Q: The target is a bacterial ABM domain-containing protein, with this sequence: MEWIEIIRLRTQPDVEPLVVKWLKDLVHNIGGTPGLNEARIYTHSAVPGDVSLHILWNTVQDIHAESEIGLMAAETLKKYGILDHTVWLRKGNNGNDPRGQVTR

The starting minibinder has this sequence: NREAKRRAKKALLGLIFEAGLPVKLYEEDPDKRIKNFPDLVQLHNFVHDIDPDKDPEGIDPKDIERAIEIIKEVFPGEPRELALENLKILLSPN

Predicted starting complex, target first:
């Protein structure tokens, strides 16, 4: 099942480059994690010091909570400011069959 | 009760994050924004460090008073009441 995990940090603008560097290293180190499709870093177009990490997951089980990776990242990032850590479930169609018939 | 505390923690952290929108706060009162961001970080870290699955017996009452003080200073109107309500739930016994 596809889901996205989003961690937003509000920090001071002069701290932002350090956070981005740390996040780049994190994204590199988590490459190959089972179920992790993408991890991307964004800075806000208008609010200096706002940085986000988007982790796109595809896992076998339904997920209702933050990942272990996300929780560890949040523990590090809270040293630099305030966080918003959210999980979003894809509202995609896998068909309307209760058993989930798939041609692939 | 633990589930209510987990939801209250997430709701409160979301309210704190929104209160930290620097562009909006800066436009209203830049001197107040400069003073309020460290207070918001202090509130954020206090709330973030609370384990909703444990009883709150180890929490220093002075830290609770400080968190309430920050909420009253930073949050206007209905967001203030929501923040105080969620803090009360988060600090409730299991």
């Amino acid at each position: 099942m596809e889901w996205i995990e989003i961690i937003r940090l509000r920090t001071q603008p002069d701290v932002e480059p350090l956070v981005v560097k740390w996040l780049k290293d994190l994204v590199h180190n988590i490459g190959g994690t089972p179920g992790l499709n993408e991890a991307r870093i964004y800075t806000h177009s208008a609010v200096p010091g706002d940085v986000s990490l988007h982790i796109l997951w595809n896992t076998v089980q339904d997920i209702h909570a933050e990942s272990e990776i996300g929780l560890m990242a949040a523990e590090t990032l809270k040293k630099y400011g305030i966080l918003d850590h959210t999980v979003w479930l894809r509202k995609g169609n896998n068909g309307n069959d209760p058993r989930g018939q798939v041609t692939r | 009760n633990r589930e209510a505390k987990r939801r209250a923690k997430k709701a409160l952290l979301g309210l704190i994050f929104e209160a930290g929108l620097p562009v909006k706060l800066y436009e209203e009162d830049p001197d107040k924004r400069i003073k309020n961001f460290p207070d918001l970080v202090q509130l954020h870290n206090f709330v973030h460090d609370i384990d909703p699955d444990k009883d709150p017996e180890g929490i220093d009452p002075k830290d609770i008073e400080r968190a309430i003080e920050i909420i009253k200073e930073v949050f206007p109107g209905e967001p203030r009441e929501l923040a105080l309500e969620n803090l009360k739930i988060l600090l409730s016994p299991n």

A: All structures and binding outcomes here are computed predictions, not experimental measurements.

Q: The first mutant changes the binder's isoleucine 34 to lysine. Ile34, in helix 2, has no steady contact with the target. How does it fare?

A: It scores above the starting design and becomes the current lead. Lys34 makes no steady contact either, but elsewhere binder Ile16 meets target Ile82, Leu21 meets target Val47, and Lys24 hydrogen-bonds to the backbone of target Thr11. The benefit may be indirect, through how the binder settles.

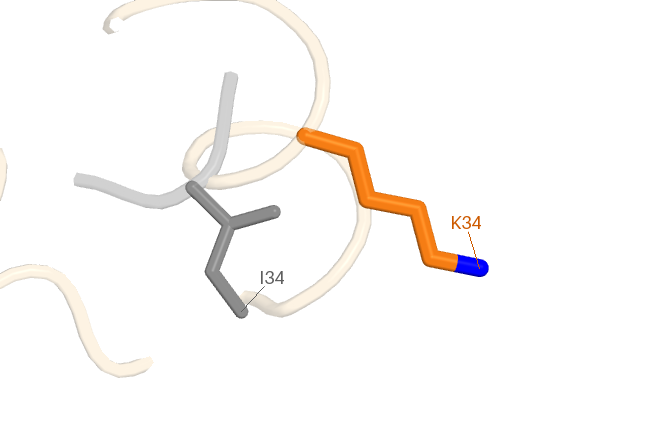
Isoleucine 34 to lysine, with the old side chain gray and the new one orange; target residues, blue in these close-ups, are too distant to appear. The close-ups each come from a single predicted structure, whose polar contacts are dashed; the discussion ignores those that don't recur across predictions.

Q: What about glutamate 18 to lysine, histidine 48 to phenylalanine and aspartate 49 to glutamate? Glu18 grazes target Arg8 and Arg10. His48 rests against target Lys78, and Asp49 forms a salt bridge with that lysine while lying near target Glu75.

A: This mutant scores far below the current lead, and its position on the target cannot be reliably predicted. A lysine facing two arginines could be repelled, but the three edits cannot be judged separately.

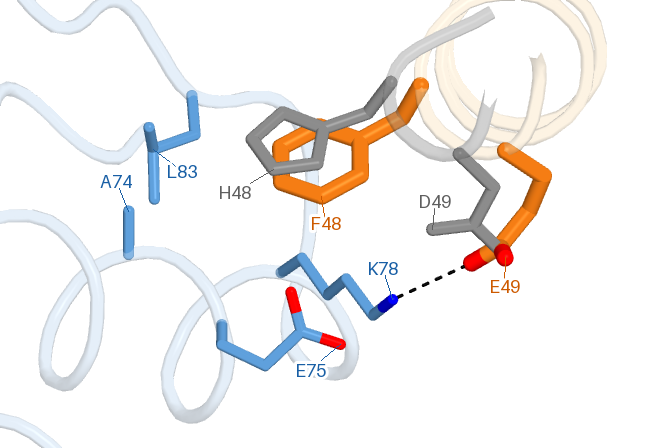
Histidine 48 to phenylalanine and aspartate 49 to glutamate, beside target Ala74, Glu75, Lys78 and Leu83.

Q: Take phenylalanine 17 to leucine, phenylalanine 37 to tyrosine and leucine 40 to glutamine. Phe17, in helix 1, lies against target Arg8, Arg10, Ile82, Leu83 and Asp84, and its backbone hydrogen-bonds to Arg10. Phe37 touches target Thr11 and Gln12, and Leu40 brushes target Ile82.

A: The result is far below the current lead, with no dependable binding arrangement. Removing the ring at 17 is a plausible cause, given how much target surface it covers, though the other edits add polarity and may contribute.

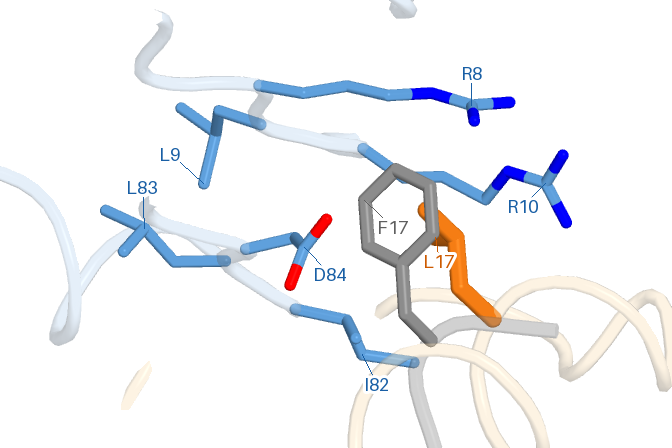
Phenylalanine 17 to leucine, among target Arg8, Leu9, Arg10, Ile82, Leu83 and Asp84.

Q: Suppose we change lysine 5 to arginine, proline 38 to asparagine and asparagine 86 to alanine. They sit in helices 1, 2 and 4, and none steadily touches the target.

A: That scores above the current lead, so all three carry forward. The new residues also stay off the target, while binder Phe37 gains contact with target Arg10 and binder His44 with target Lys78. Replacing a proline may ease helix 2, and alanine suits helices, but no single edit can be credited.

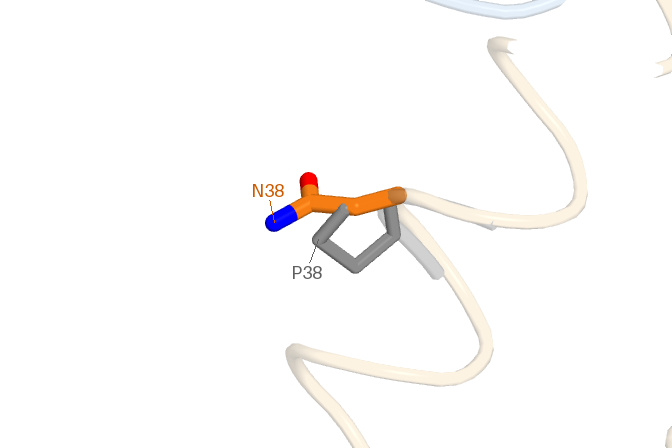
Proline 38 to asparagine, with no target residue near enough to draw.

Q: How about alanine 19 to lysine, lysine 24 to leucine and histidine 48 to phenylalanine? Ala19 has no steady target contact, and His48 touches target Lys78. Lys24 lies along target Arg10, hydrogen-bonds to the backbones of target Thr11 and Pro48, and forms a salt bridge with target Asp50.

A: Together they score above the current lead, and this mutant takes its place. Lys19 stays clear of the target, Leu24 keeps only the Arg10 contact, and Phe48 spreads across target Ala74, Glu75 and Lys78. The contacts gained earlier by binder Ile16, Phe37 and His44 disappear, and Glu18 comes near the like-charged target Asp84. Nonpolar contact with the carbon stretches of long charged side chains may outweigh these costs. Since Phe48 is tolerated here, the edits at 18 and 49 look the likelier trouble in the second mutant.

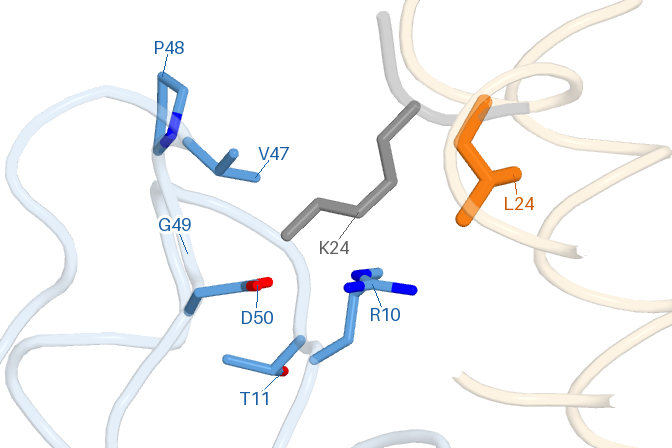
Lysine 24 to leucine, near target Arg10, Thr11, Val47, Pro48 and Asp50.

Q: What does proline 79 to alanine do? Pro79 is in the binder's helix 4, without steady target contact.

A: It scores below the current lead. Ala79 makes no steady contact, and binder Ile16 regains target Ile82. The contacts don't explain the drop; the proline may help shape the binder itself.

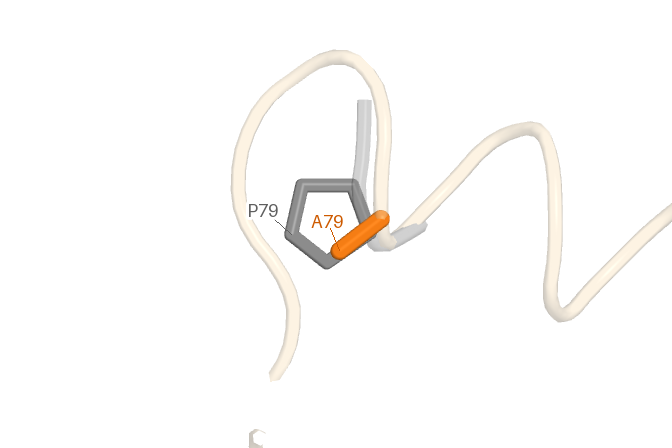
Proline 79 to alanine, with no target residue within drawing range.

Q: Consider leucine 24 to lysine, arginine 80 to lysine and serine 92 to threonine. Leu24 touches target Arg10, while Arg80 in helix 4 and Ser92 in a loop lack steady target contacts.

A: The mutant scores below the current lead. Lys24 keeps the Arg10 contact and recovers its hydrogen bonds and its salt bridge with target Asp50, while Lys80 and Thr92 stay off the target. Binder Ile16 also meets target Ile82, and Glu18 moves away from target Asp84. Polar bonds must repay the cost of shedding water, which may limit their value, though the distant edits could also be responsible.

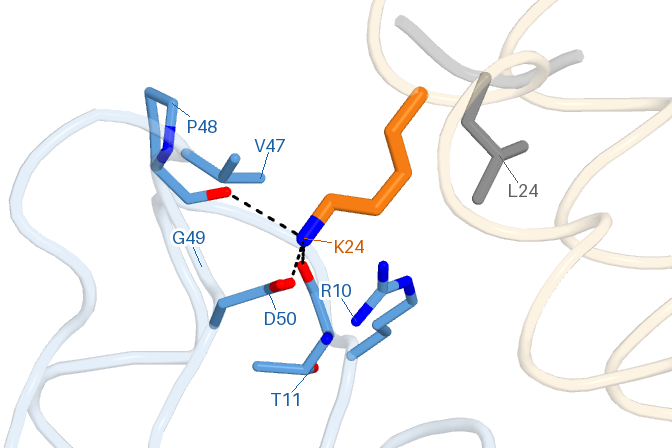
Leucine 24 to lysine, near target Arg10, Thr11, Val47, Pro48 and Asp50.

Q: And leucine 13 to phenylalanine, glutamate 18 to arginine and asparagine 45 to proline? Leu13 skims target Leu83. Glu18 has a salt bridge with target Arg8 and sits near target Asp84. Asn45 lightly touches target Lys78 and Gly81.

A: These score far below the current lead, leaving the docking uncertain. Arginine would turn the attraction to Arg8 into repulsion, and proline could kink helix 2. Either might be enough.

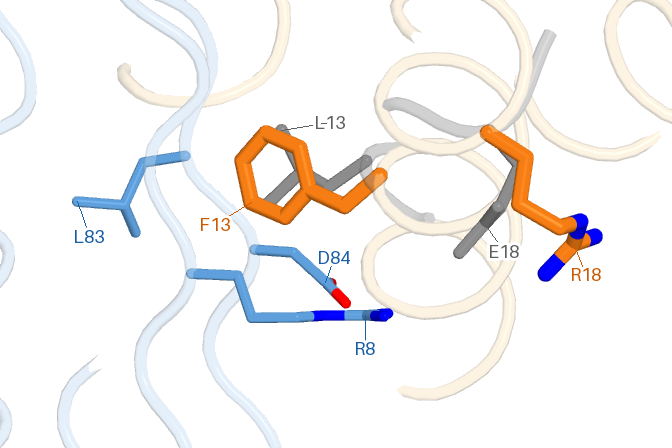
Glutamate 18 to arginine and leucine 13 to phenylalanine, by target Arg8, Leu83 and Asp84.

Q: What happens with alanine 4 to serine, phenylalanine 48 to tyrosine and serine 92 to alanine? Only Phe48 steadily touches the target, at Ala74, Glu75 and Lys78.

A: The design scores below the current lead. Tyr48 retains only Lys78, and the other two remain off the target. Binder Lys10 loses its salt bridge with target Glu66, and Phe17 loses a contact it has in the current lead, with target Leu9. The added hydroxyl may fit poorly against the target's helix, although that edit is not isolated.

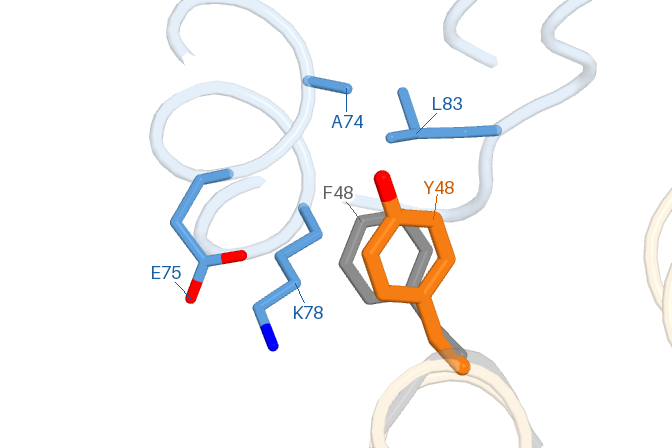
Phenylalanine 48 to tyrosine, beside target Ala74, Glu75, Lys78 and Leu83.

Q: Now take lysine 10 to tyrosine, phenylalanine 37 to asparagine and valine 41 to histidine. Lys10 pairs with target Glu66, Phe37 lies on target Thr11 and Gln12, and Val41 sits against target Gly81.

A: This falls far below the current lead, and no trustworthy complex emerges. It removes both a charge pair and a ring, and histidine may be too bulky for the close approach to Gly81.

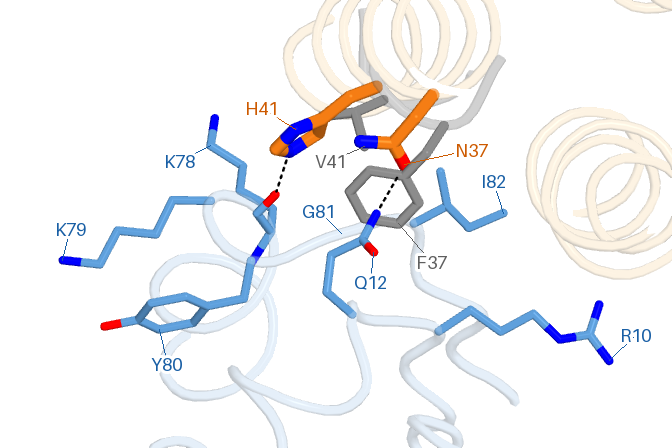
Valine 41 to histidine and phenylalanine 37 to asparagine, near target Arg10, Gln12, Lys78, Gly81 and Ile82.

Q: How do phenylalanine 17 to tryptophan, leucine 24 to phenylalanine and leucine 40 to glutamate fare? Phe17 covers target Arg8 through Arg10 and Ile82 through Asp84. Leu24 touches target Arg10, and Leu40 just reaches target Ile82.

A: They score below the current lead. Trp17 preserves the phenylalanine's contacts, including the backbone hydrogen bond, so a larger ring seems to fit. Phe24 loses Arg10, however, and Glu40 puts a charge against nonpolar Ile82. Any of the three could contribute to the decline.

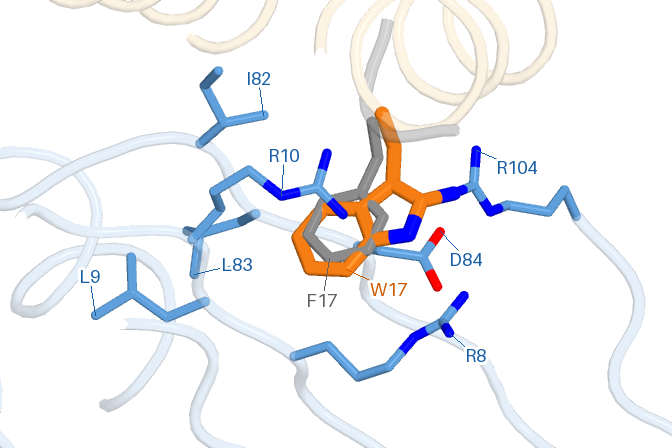
Phenylalanine 17 to tryptophan, among target Arg8, Leu9, Arg10, Ile82, Leu83 and Asp84.

Q: What about phenylalanine 17 to histidine, leucine 21 to methionine and lysine 34 to arginine? Phe17 spans those same two target stretches. Leu21, in helix 1, contacts target Arg10 and Val47, and Lys34 grazes target Gln12.

A: This one scores far below the current lead and cannot be placed with confidence. Histidine's smaller, more polar ring may cover the strands poorly, and flexible methionine may be a looser fit than leucine.

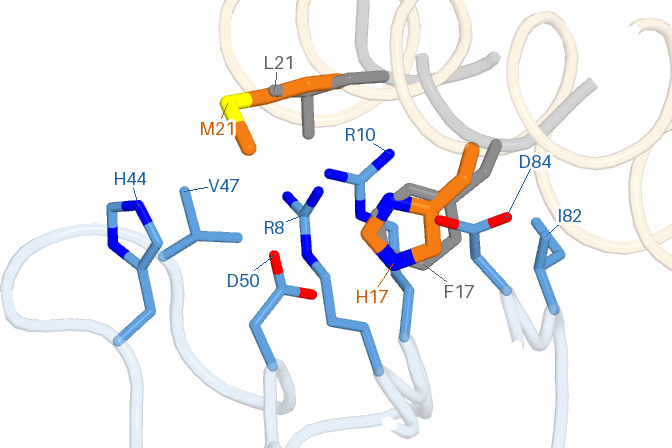
Phenylalanine 17 to histidine and leucine 21 to methionine, near target Arg8, Arg10, Val47, Asp50, Ile82 and Asp84.

Q: Suppose the edits are phenylalanine 17 to aspartate, leucine 40 to serine and phenylalanine 48 to tyrosine. Phe17 lies across the target's strands, Leu40 brushes target Ile82, and Phe48 covers target Ala74, Glu75 and Lys78.

A: The mutant lands far below the current lead, with its binding mode unresolved. Aspartate might pair with the target's arginines, but it would supply little nonpolar surface and lie near target Asp84. Serine also shrinks the side chain facing Ile82.

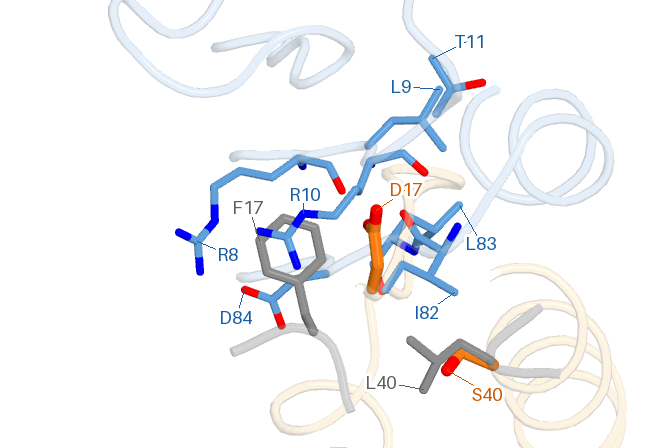
Phenylalanine 17 to aspartate and leucine 40 to serine, overlaid on the earlier design's pose near target Arg8, Arg10, Ile82, Leu83 and Asp84.

Q: Consider glutamate 18 to aspartate, leucine 21 to isoleucine and asparagine 45 to aspartate. Glu18 pairs with target Arg8 near target Asp84, Leu21 touches target Arg10 and Val47, and Asn45 skims target Lys78 and Gly81.

A: The combination scores far below the current lead. Asp18 keeps the salt bridge and Asp45 the light contacts, but Ile21 loses Val47 and binder Leu24 loses Arg10. New contacts appear, including hydrogen bonds from binder Gly14 to target Asp84 and from binder His44 to target Gly81, yet evidently do not compensate. Leucine's shape may matter at 21, and aspartate is also a poor helix former.

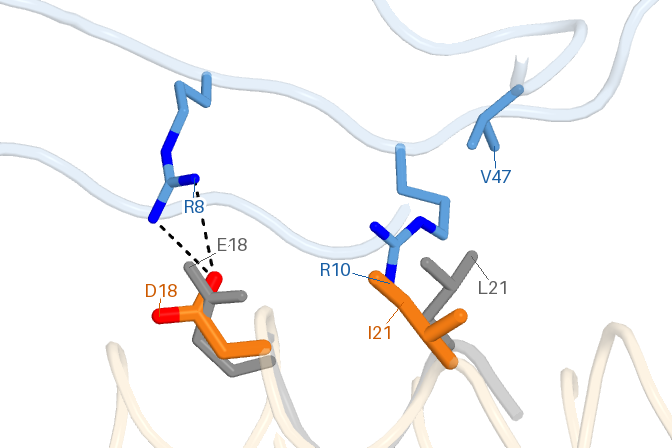
Leucine 21 to isoleucine and glutamate 18 to aspartate, by target Arg8, Arg10 and Val47.

Q: And leucine 21 to asparagine, lysine 34 to leucine and leucine 40 to methionine? Leu21 rests on target Arg10 and Val47, while Lys34 and Leu40 only graze target Gln12 and Ile82, respectively.

A: That scores far below the current lead. Leu34 still grazes Gln12 and Met40 sits more firmly on Ile82, but Asn21 keeps only Arg10. Losing Val47, as isoleucine also does, suggests that this nonpolar contact matters, though neither mutant isolates it.

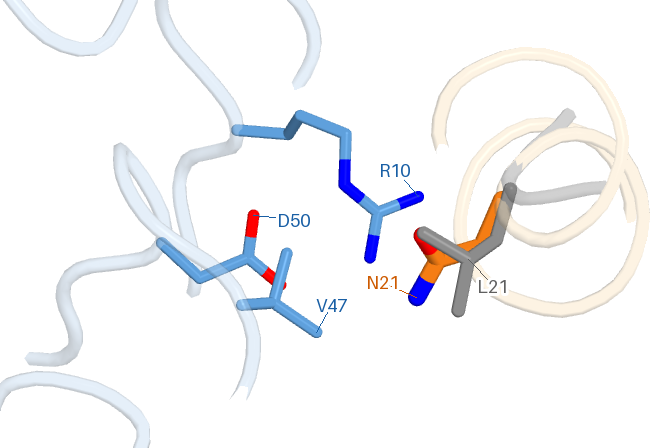
Leucine 21 to asparagine, near target Arg10, Val47 and Asp50.

Q: What of phenylalanine 37 to tryptophan, histidine 44 to tyrosine and asparagine 45 to glutamine, all in helix 2? Phe37 touches target Thr11 and Gln12. His44 lies against target Ile82 and Leu83 and hydrogen-bonds to the Leu83 backbone. Asn45 brushes target Lys78 and Gly81.

A: They score far below the current lead. Trp37 adds target Arg10 and Gly81, and Gln45 hydrogen-bonds to the Lys78 backbone. Tyr44 keeps its neighbors but loses the hydrogen bond, and binder Leu24, Val41 and Phe48 lose target Arg10, Gly81 and Glu75, respectively. The bulkier side chains may push the rest of the interface out of place.

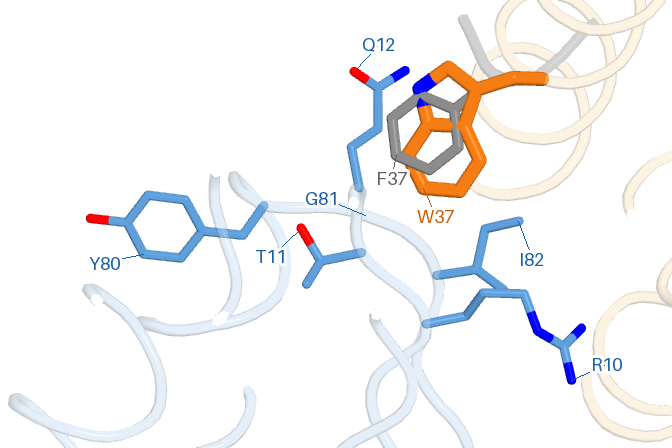
Phenylalanine 37 to tryptophan, among target Arg10, Thr11, Gln12, Tyr80, Gly81 and Ile82.

Q: What does phenylalanine 17 to leucine do alone? Phe17 contacts target Arg8 through Arg10 and Ile82 through Asp84, with its backbone bonded to Arg10.

A: It scores far below the current lead, and the prediction settles on no reliable complex. Here the loss belongs to one edit. Being nonpolar is apparently not enough: a broad, flat ring probably bridges these strands in a way leucine cannot.

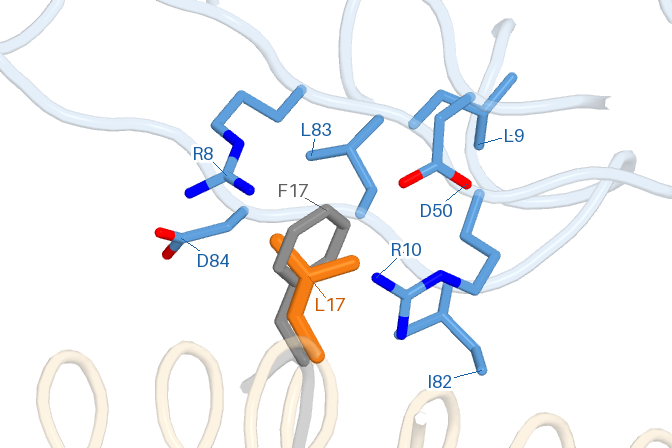
Phenylalanine 17 to leucine, among target Arg8, Leu9, Arg10, Asp50, Ile82, Leu83 and Asp84.

Q: Which design is best overall?

A: The fifth mutant, which scores far above the start and has a confidently predicted interface. It carries lysine 5 to arginine, alanine 19 to lysine, lysine 24 to leucine, isoleucine 34 to lysine, proline 38 to asparagine, histidine 48 to phenylalanine and asparagine 86 to alanine.

Its sequence is: NREARRRAKKALLGLIFEKGLPVLLYEEDPDKRKKNFNDLVQLHNFVFDIDPDKDPEGIDPKDIERAIEIIKEVFPGEPRELALEALKILLSPN

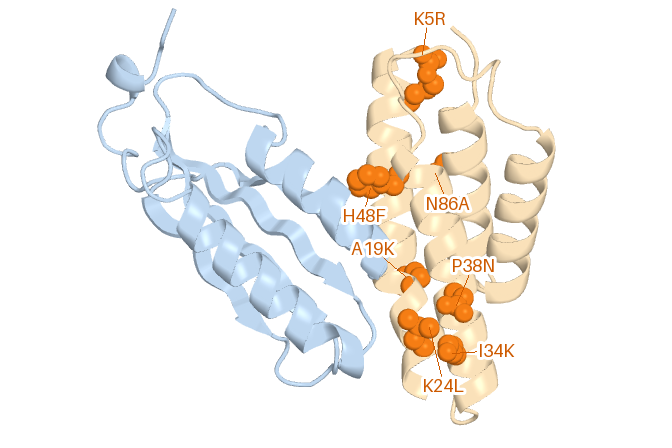
The whole final complex, with the target pale blue, the binder pale orange and side chains that differ from the start as orange spheres.

Q: So what does this target want from a binder?

A: Most clearly, the predictions favor a large aromatic ring at binder position 17, preferably phenylalanine, across the target strands bearing Arg8, Arg10 and Ile82 through Asp84. Other interface preferences are less certain because they come from combined edits. In helix 1, they are leucine at 21 against target Arg10 and Val47, leucine at 24 against Arg10, and Lys10 and Glu18 pairing with target Glu66 and Arg8. In helix 2, they are Phe37 on target Thr11 and Gln12, compact Val41 at target Gly81, His44 bonding to the target Leu83 backbone, Phe48 across target Ala74, Glu75 and Lys78, and Asp49 pairing with that lysine. Away from the interface, they favor Lys34 over isoleucine and Pro79 over alanine.

The predictions argue against small or polar residues at 17, positive charge at 18, losing the contact with target Val47, and crowding helix 2 or putting proline within it. Extra contacts alone do not ensure better predicted binding.